The binder covers a surface of an antibiotic biosynthesis monooxygenase from Campylobacterales that centres on a strand near the target's C terminus and takes in the loop and helix leading up to it. Charged and aromatic side chains lie close together across this patch. All structures and binding outcomes described here are computed, not measured.

Target sequence: MEITKKVVFIAKDDCVQELKDLLITMVAASRAEAGCSLYNIYQLTEKPTEFTVLETWENADFLKAHGQSDHYNHYKANFEQYTADKYKDDMTILA

Starting binder: SEERRRAYARLARYVRELLERHLRRARERGDERAIERLRRIRRLRRRFDRLLRRGEVDSEEAERLANELERELRQLIREASGND

Residues belong to the binder unless labelled as the target's. In helix 1 of the starting design, Y14 hydrogen-bonds to the backbone of target A84, while L18, R21 and H22 converge on target D85, and R21 and R25 lie against target Y87. In helix 3, I77 rests on target F79 and D85, and R78 pairs with target E80. The starting design is the initial lead, and each trial modifies the current lead.

With N83→A in place, the binder is predicted to roughly match the current lead. N83, in the C-terminal tail, only grazes target L63, K64, G67 and Y72, whereas alanine settles against target L63. Trading a marginal polar group for a small hydrophobic contact seems to matter little, and the swap is not kept.

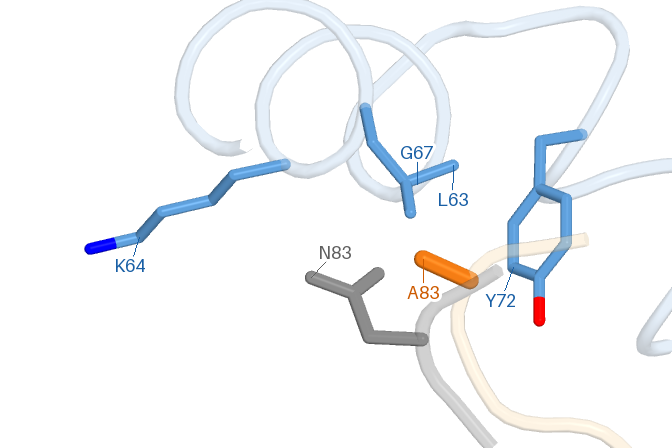
N83→A near target L63, K64, G67 and Y72, with the old side chain in gray, the new one in orange and target residues in blue. The close-ups each come from a single predicted structure, whose polar contacts are dashed; the discussion ignores those that don't recur across predictions.

For R25→N, the prediction in a word is worse. R25 lies along target Y87, hydrogen-bonds to the backbone of target K88 and forms a salt bridge with target D89. The variant cannot be placed reliably, and a plausible reason is that asparagine is too short and polar to cover the tyrosine ring. It is dropped.

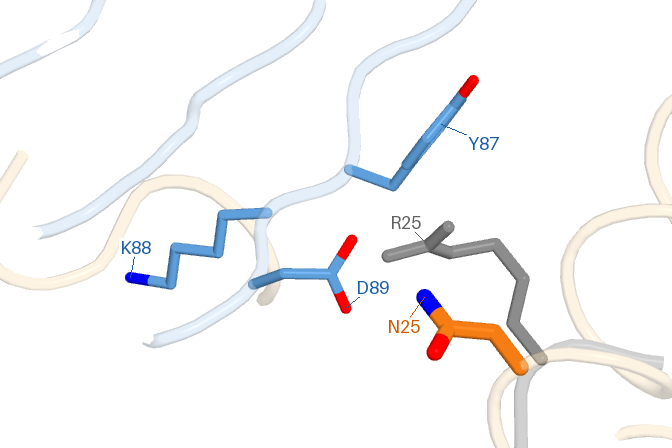
R25→N beside target Y87, K88 and D89.

Against the target, R25→M makes for a far better binder in the prediction. Methionine gives up arginine's polar links to target K88 and D89 but keeps the packing on target Y87, suggesting that a long, flexible, nonpolar chain is what suits this spot. Elsewhere, Y14 exchanges its hydrogen bond to target A84 for one to the backbone of target D13 and packs on target K12, and R13 gains a salt bridge with target D13. These shifts may contribute, despite the loss of the bonds from R78 to target K76 and from D84 to target K88. This variant becomes the current lead.

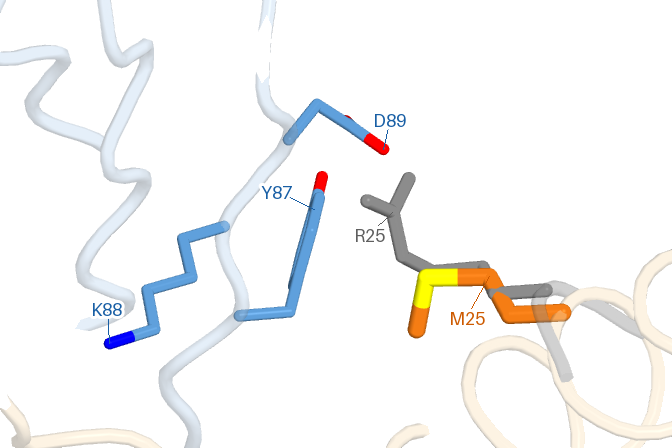
R25→M beside target Y87, K88 and D89.

Applied to the current lead, A80→G is predicted to strongly disfavor binding. A80, in helix 3, touches target K86 and makes a backbone hydrogen bond to target K88. With glycine, no dependable complex emerges. Glycine removes the methyl group and tends to loosen helices, which could unsettle this end of the interface. Alanine stays.

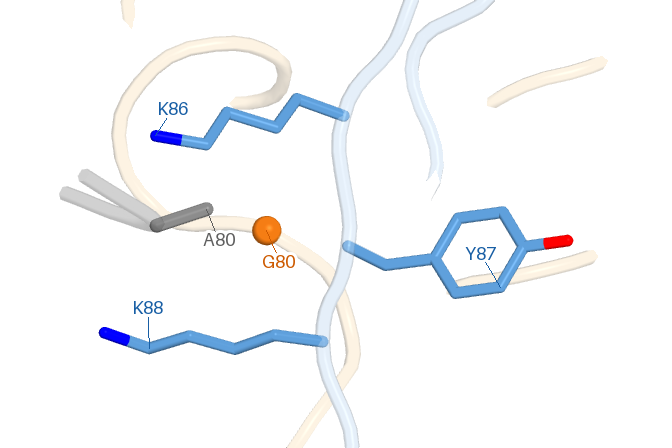
A80→G with target K86, Y87 and K88, the variant superimposed on the earlier design's pose.

The L73→A variant is modelled as much the weaker binder. L73 in helix 3 only brushes target T83 and A84, and alanine makes no lasting contact. However, R13 and Y14 lose their hold on the loop carrying target K12 and D13; Y14 returns to target A84, and R29 reaches target K88 and D89. A long side chain at 73 may therefore support the binder's placement more than its own contacts imply. The swap is rejected.

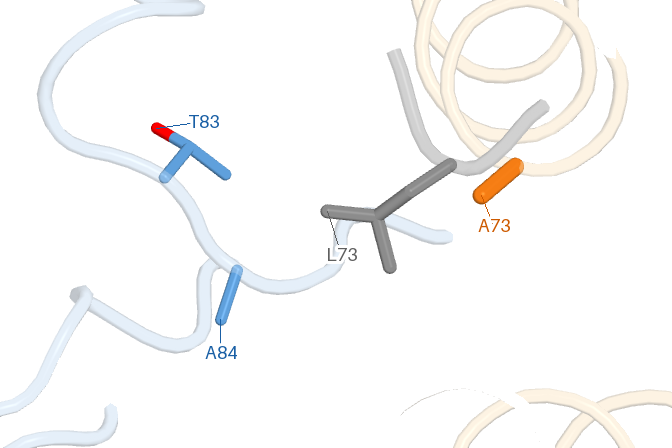
L73→A next to target T83 and A84.

With N83→D in place, the binder is expected to perform about as well as the current lead. Asparagine here skims target K5, L63 and Y72, and aspartate skims target K88 without forming a salt bridge. The tail again appears tolerant, and the lead is unchanged.

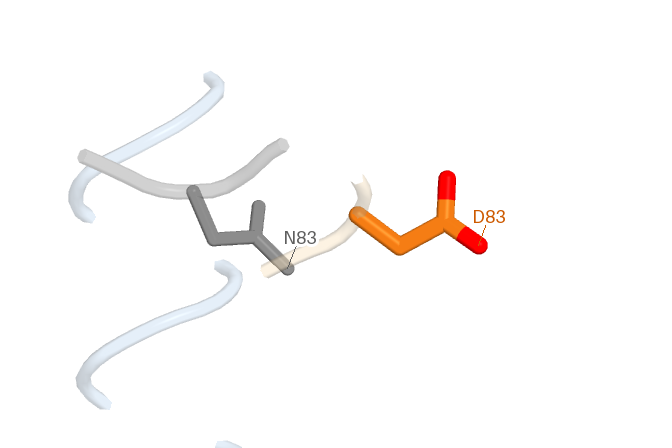
N83→D, with the old binder superimposed on the new pose and no target residue near enough to draw.

The computed verdict on R13→E is far worse. R13 forms a salt bridge with target D13, and the glutamate variant has no well-defined binding mode. The swap replaces an attraction with a pairing of negative charges, which probably repels this loop. Arginine is retained.

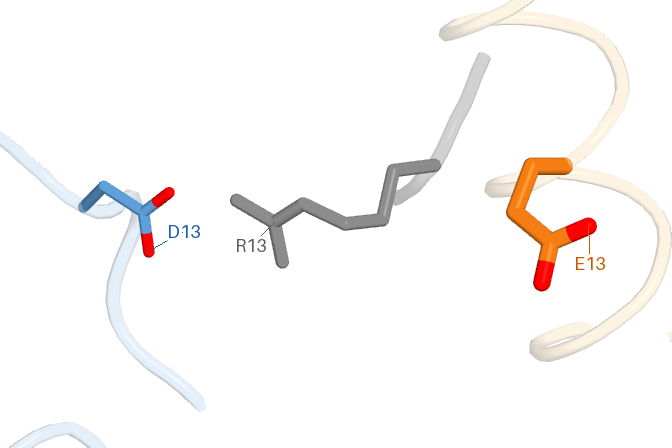
R13→E opposite target D13.

Against the target, R78→Y makes for a much poorer predicted binder. In the current lead, R78 has only glancing contact with target E80, yet the tyrosine variant cannot be positioned with confidence. That slim contact does not explain the loss, although a rigid ring may be hard to accommodate here. The swap is discarded.

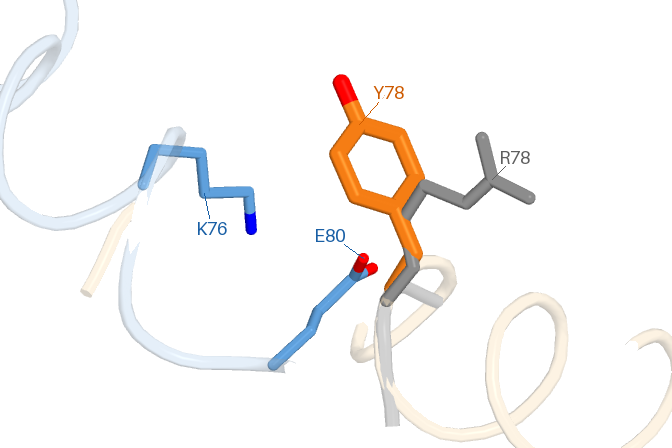
R78→Y near target K76 and E80.

Applied together, R13→I, L18→M, M25→F and S81→T are predicted to disfavor binding heavily. They alter the salt bridge to target D13, the packing on target D85 and Y87, and the hydrogen bonds from S81 to target Y72 and K86. No reliable pose remains. Losing the charge at 13 is one candidate cause, but the effects cannot be separated, and none of the swaps is kept.

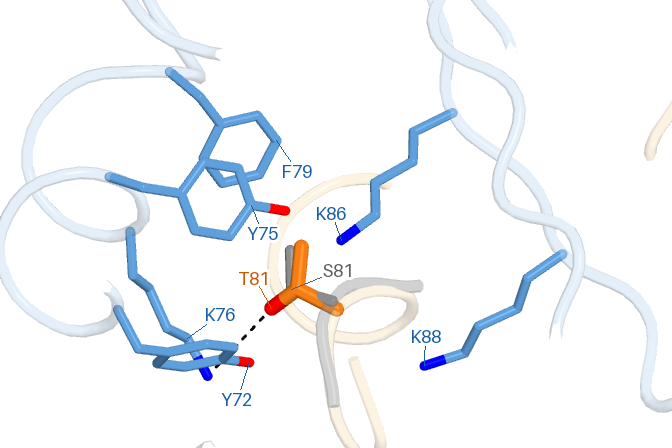
S81→T among target Y72, Y75, K76, F79, K86 and K88.

Built from the current lead, the R74→E variant is by far the weaker binder in the model. R74 in helix 3 lies against target E80, whereas glutamate scarcely reaches it, and S81 also loses its hydrogen bond to target K86. Placing one carboxylate beside another likely costs binding even though the arginine formed no salt bridge. R74 stays.

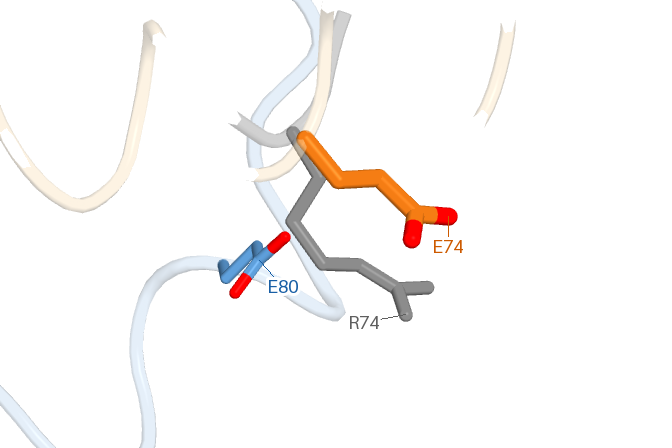
R74→E beside target E80.

With L73→R in place, the binder is predicted to outbind the current lead. Where leucine merely brushed target T83 and A84, arginine hydrogen-bonds to their backbone. I77 shifts its packing from target A84 to E80, G82 gains a backbone hydrogen bond to target Y72, and A80 leaves target K86. Arginine supplies the length that alanine lacked and adds donors suited to exposed carbonyls, which apparently outweighs the like charge of nearby target K12. The variant takes over as the current lead.

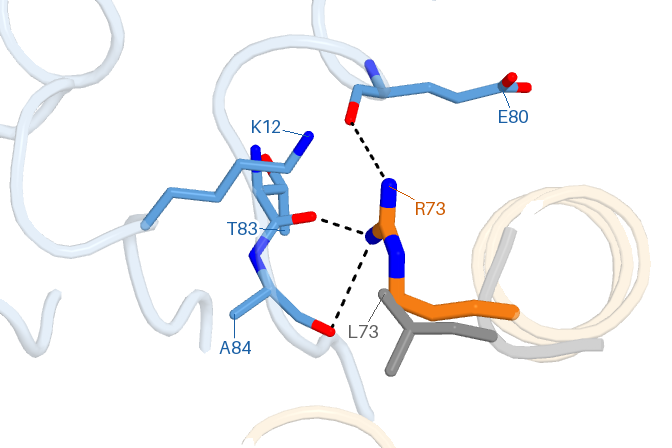
L73→R with target K12, E80, T83 and A84.

In a word, the predicted effect of I77→V is neutral. Isoleucine contacts target F79, E80, T83, D85 and K86, and the smaller valine still reaches target F79, T83 and D85. A branched hydrophobic residue of either size seems sufficient, and the lead keeps isoleucine.

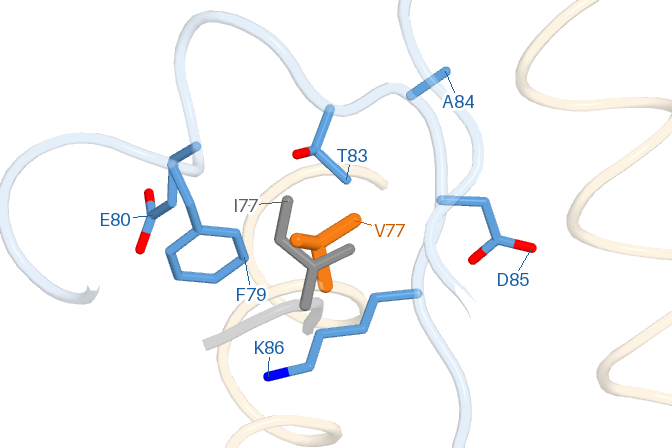
I77→V against target F79, E80, T83, A84, D85 and K86.

Against the target, the combination of L18→A, D58→E, I77→V and G82→R makes for a better predicted binder. A18 still touches target D85, V77 rests on target F79 and D85, and position 58 remains off the interface. The backbone hydrogen bond at 82 moves from target Y72 to K88. A80 regains target K86, while R74, N83 and D84 lose contacts with target E80, L63 and H66, respectively. I77→V alone was neutral, so the gain presumably involves the other swaps, but none can be singled out. All four pass into the current lead.

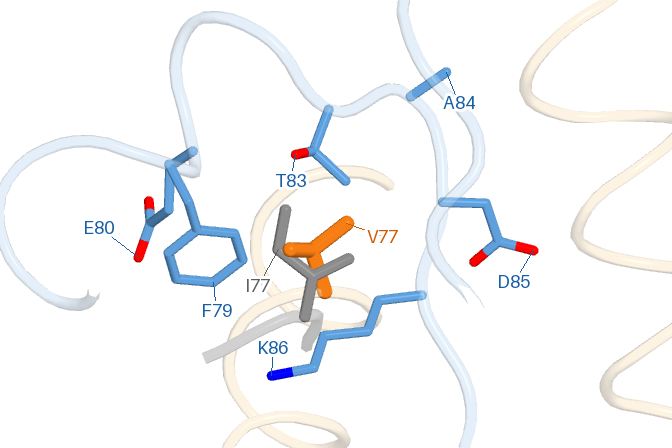
I77→V, as part of the combined variant, with target F79, E80, T83, A84, D85 and K86.

Applied to the current lead, Y14→E is computed to disfavor binding sharply. Y14 bridges two target loops, packing on target K12, D13 and A84 and hydrogen-bonding to the backbone of target D13. The glutamate variant finds no convincing placement, probably because it lacks the ring and brings negative charge toward target D13. Tyrosine is kept.

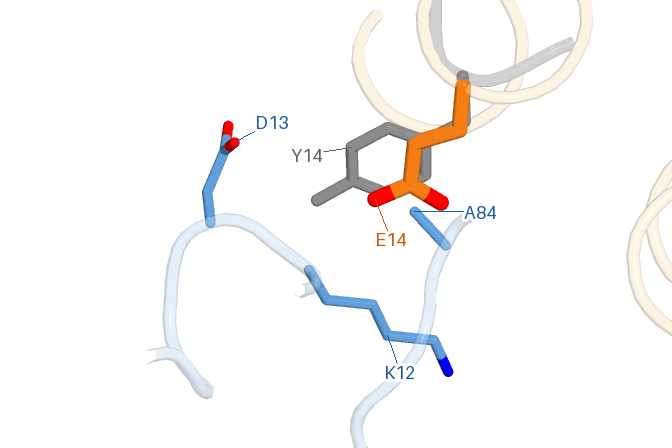
Y14→E with target K12, D13 and A84, the variant superimposed on the earlier design's pose.

The variant carrying A18→K, R73→G, R82→G and N83→Q is predicted to be much the weaker binder. In the lead, A18 touches target D85, R73 bonds to target T83 and A84, the R82 backbone bonds to target K88, and N83 grazes target L63 and K88. The variant's pose is uncertain. Removing the side chain at 73 echoes the costly alanine swap, though this trial cannot assign blame, and the set is dropped.

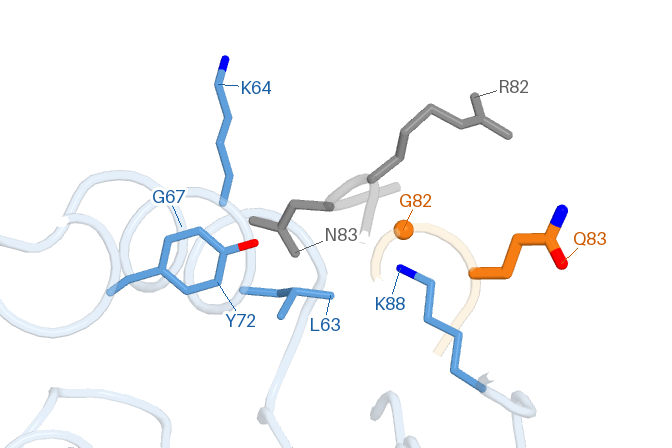
N83→Q and R82→G near target L63, K64, G67, Y72 and K88, the variant superimposed on the earlier design's pose.

With L44→K in place, modelled binding is about level with the current lead. Neither residue at this helix 2 position makes sustained contact with the target, which would explain why the added charge has little effect. The swap is not adopted.

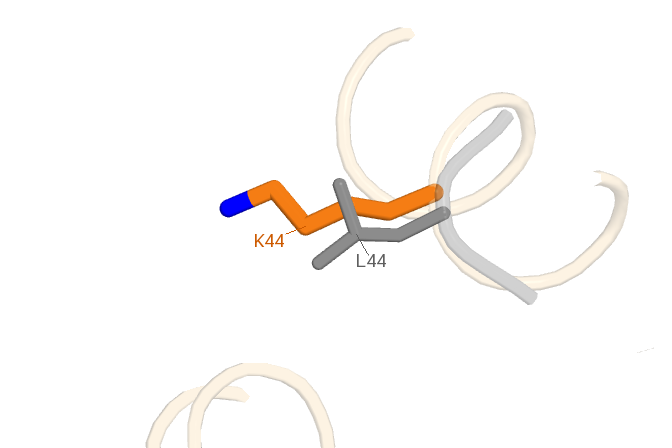
L44→K, with no target residue near enough to draw.

For Y8→A, the prediction comes out as neutral. Although it shares helix 1 with Y14, Y8 does not engage the target, and neither does alanine. Its ring appears dispensable for binding, and the lead stands.

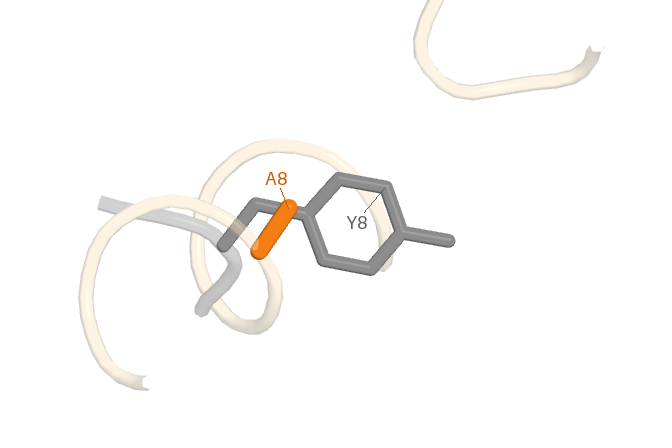
Y8→A, with no target residue within drawing range.

Against the target, R13→A, Y14→V, R73→Y and R78→K together make for a far worse predicted binder. The original residues provide the salt bridge to target D13, the packing on target K12, D13 and A84, the bonds to the backbone of target T83 and A84, and a salt bridge with target E80. No trustworthy complex is obtained. Changing so many anchors at once could account for this, but their shares are unknown. The set is rejected.

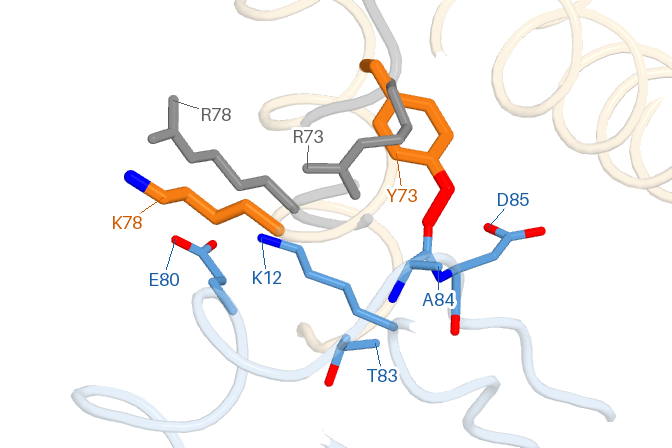
R73→Y and R78→K with target K12, E80, T83, A84 and D85.

Applied to the current lead, R78→A is predicted to be essentially binding-neutral. Alanine loses the salt bridge and only grazes target E80, while S81 picks up a backbone hydrogen bond to target Y72. The bridge thus seems expendable, and the earlier tyrosine result, obtained on a different lead, more likely reflects the ring than the missing charge. The swap is not carried forward.

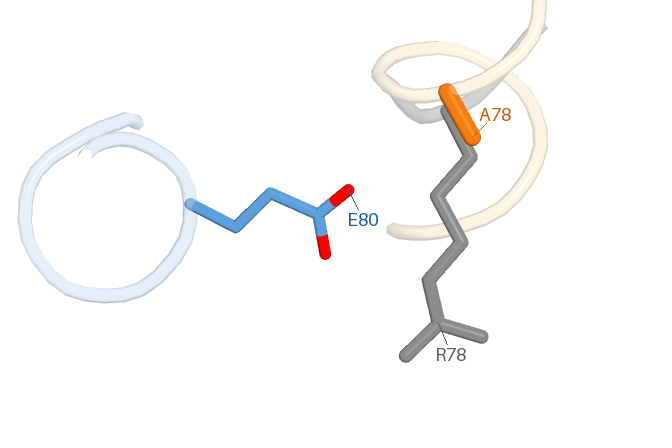
R78→A beside target E80.

The best design overall carries L18→A, R25→M, D58→E, L73→R, I77→V and G82→R. It is predicted to bind far better than the starting design, with a confidently modelled interface.

Final binder: SEERRRAYARLARYVREALERHLRMARERGDERAIERLRRIRRLRRRFDRLLRRGEVESEEAERLANELERERRQLVREASRND

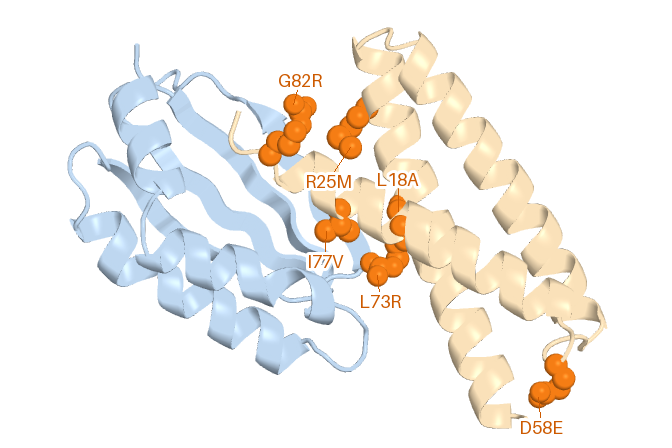
The whole final complex, with the target in pale blue, the binder in pale orange and side chains that differ from the start as orange spheres.

For this target, the predictions favor a binder that holds both the strand around target D85 and the loop carrying target K12 and D13. In helix 1, they favor a positive residue at 13 facing target D13, tyrosine at 14 spanning the loops, and a flexible nonpolar chain such as methionine at 25 over target Y87. R21 and H22 provide polar partners for target D85 in the final model, although neither was varied. In helix 3, the preferences are arginine at 73 for the backbone of target T83 and A84, isoleucine or valine at 77 on target F79, and alanine over glycine at 80, with S81 hydrogen-bonding to target K86.

The predictions disfavor acidic residues at 13, 14 and 74, which face target D13 or E80, as well as asparagine at 25, a short side chain at 73 and tyrosine at 78. Positions 8, 44 and 83 tolerate the single swaps tried, and 78 accepts alanine, so these are the likeliest places to make changes at little predicted cost.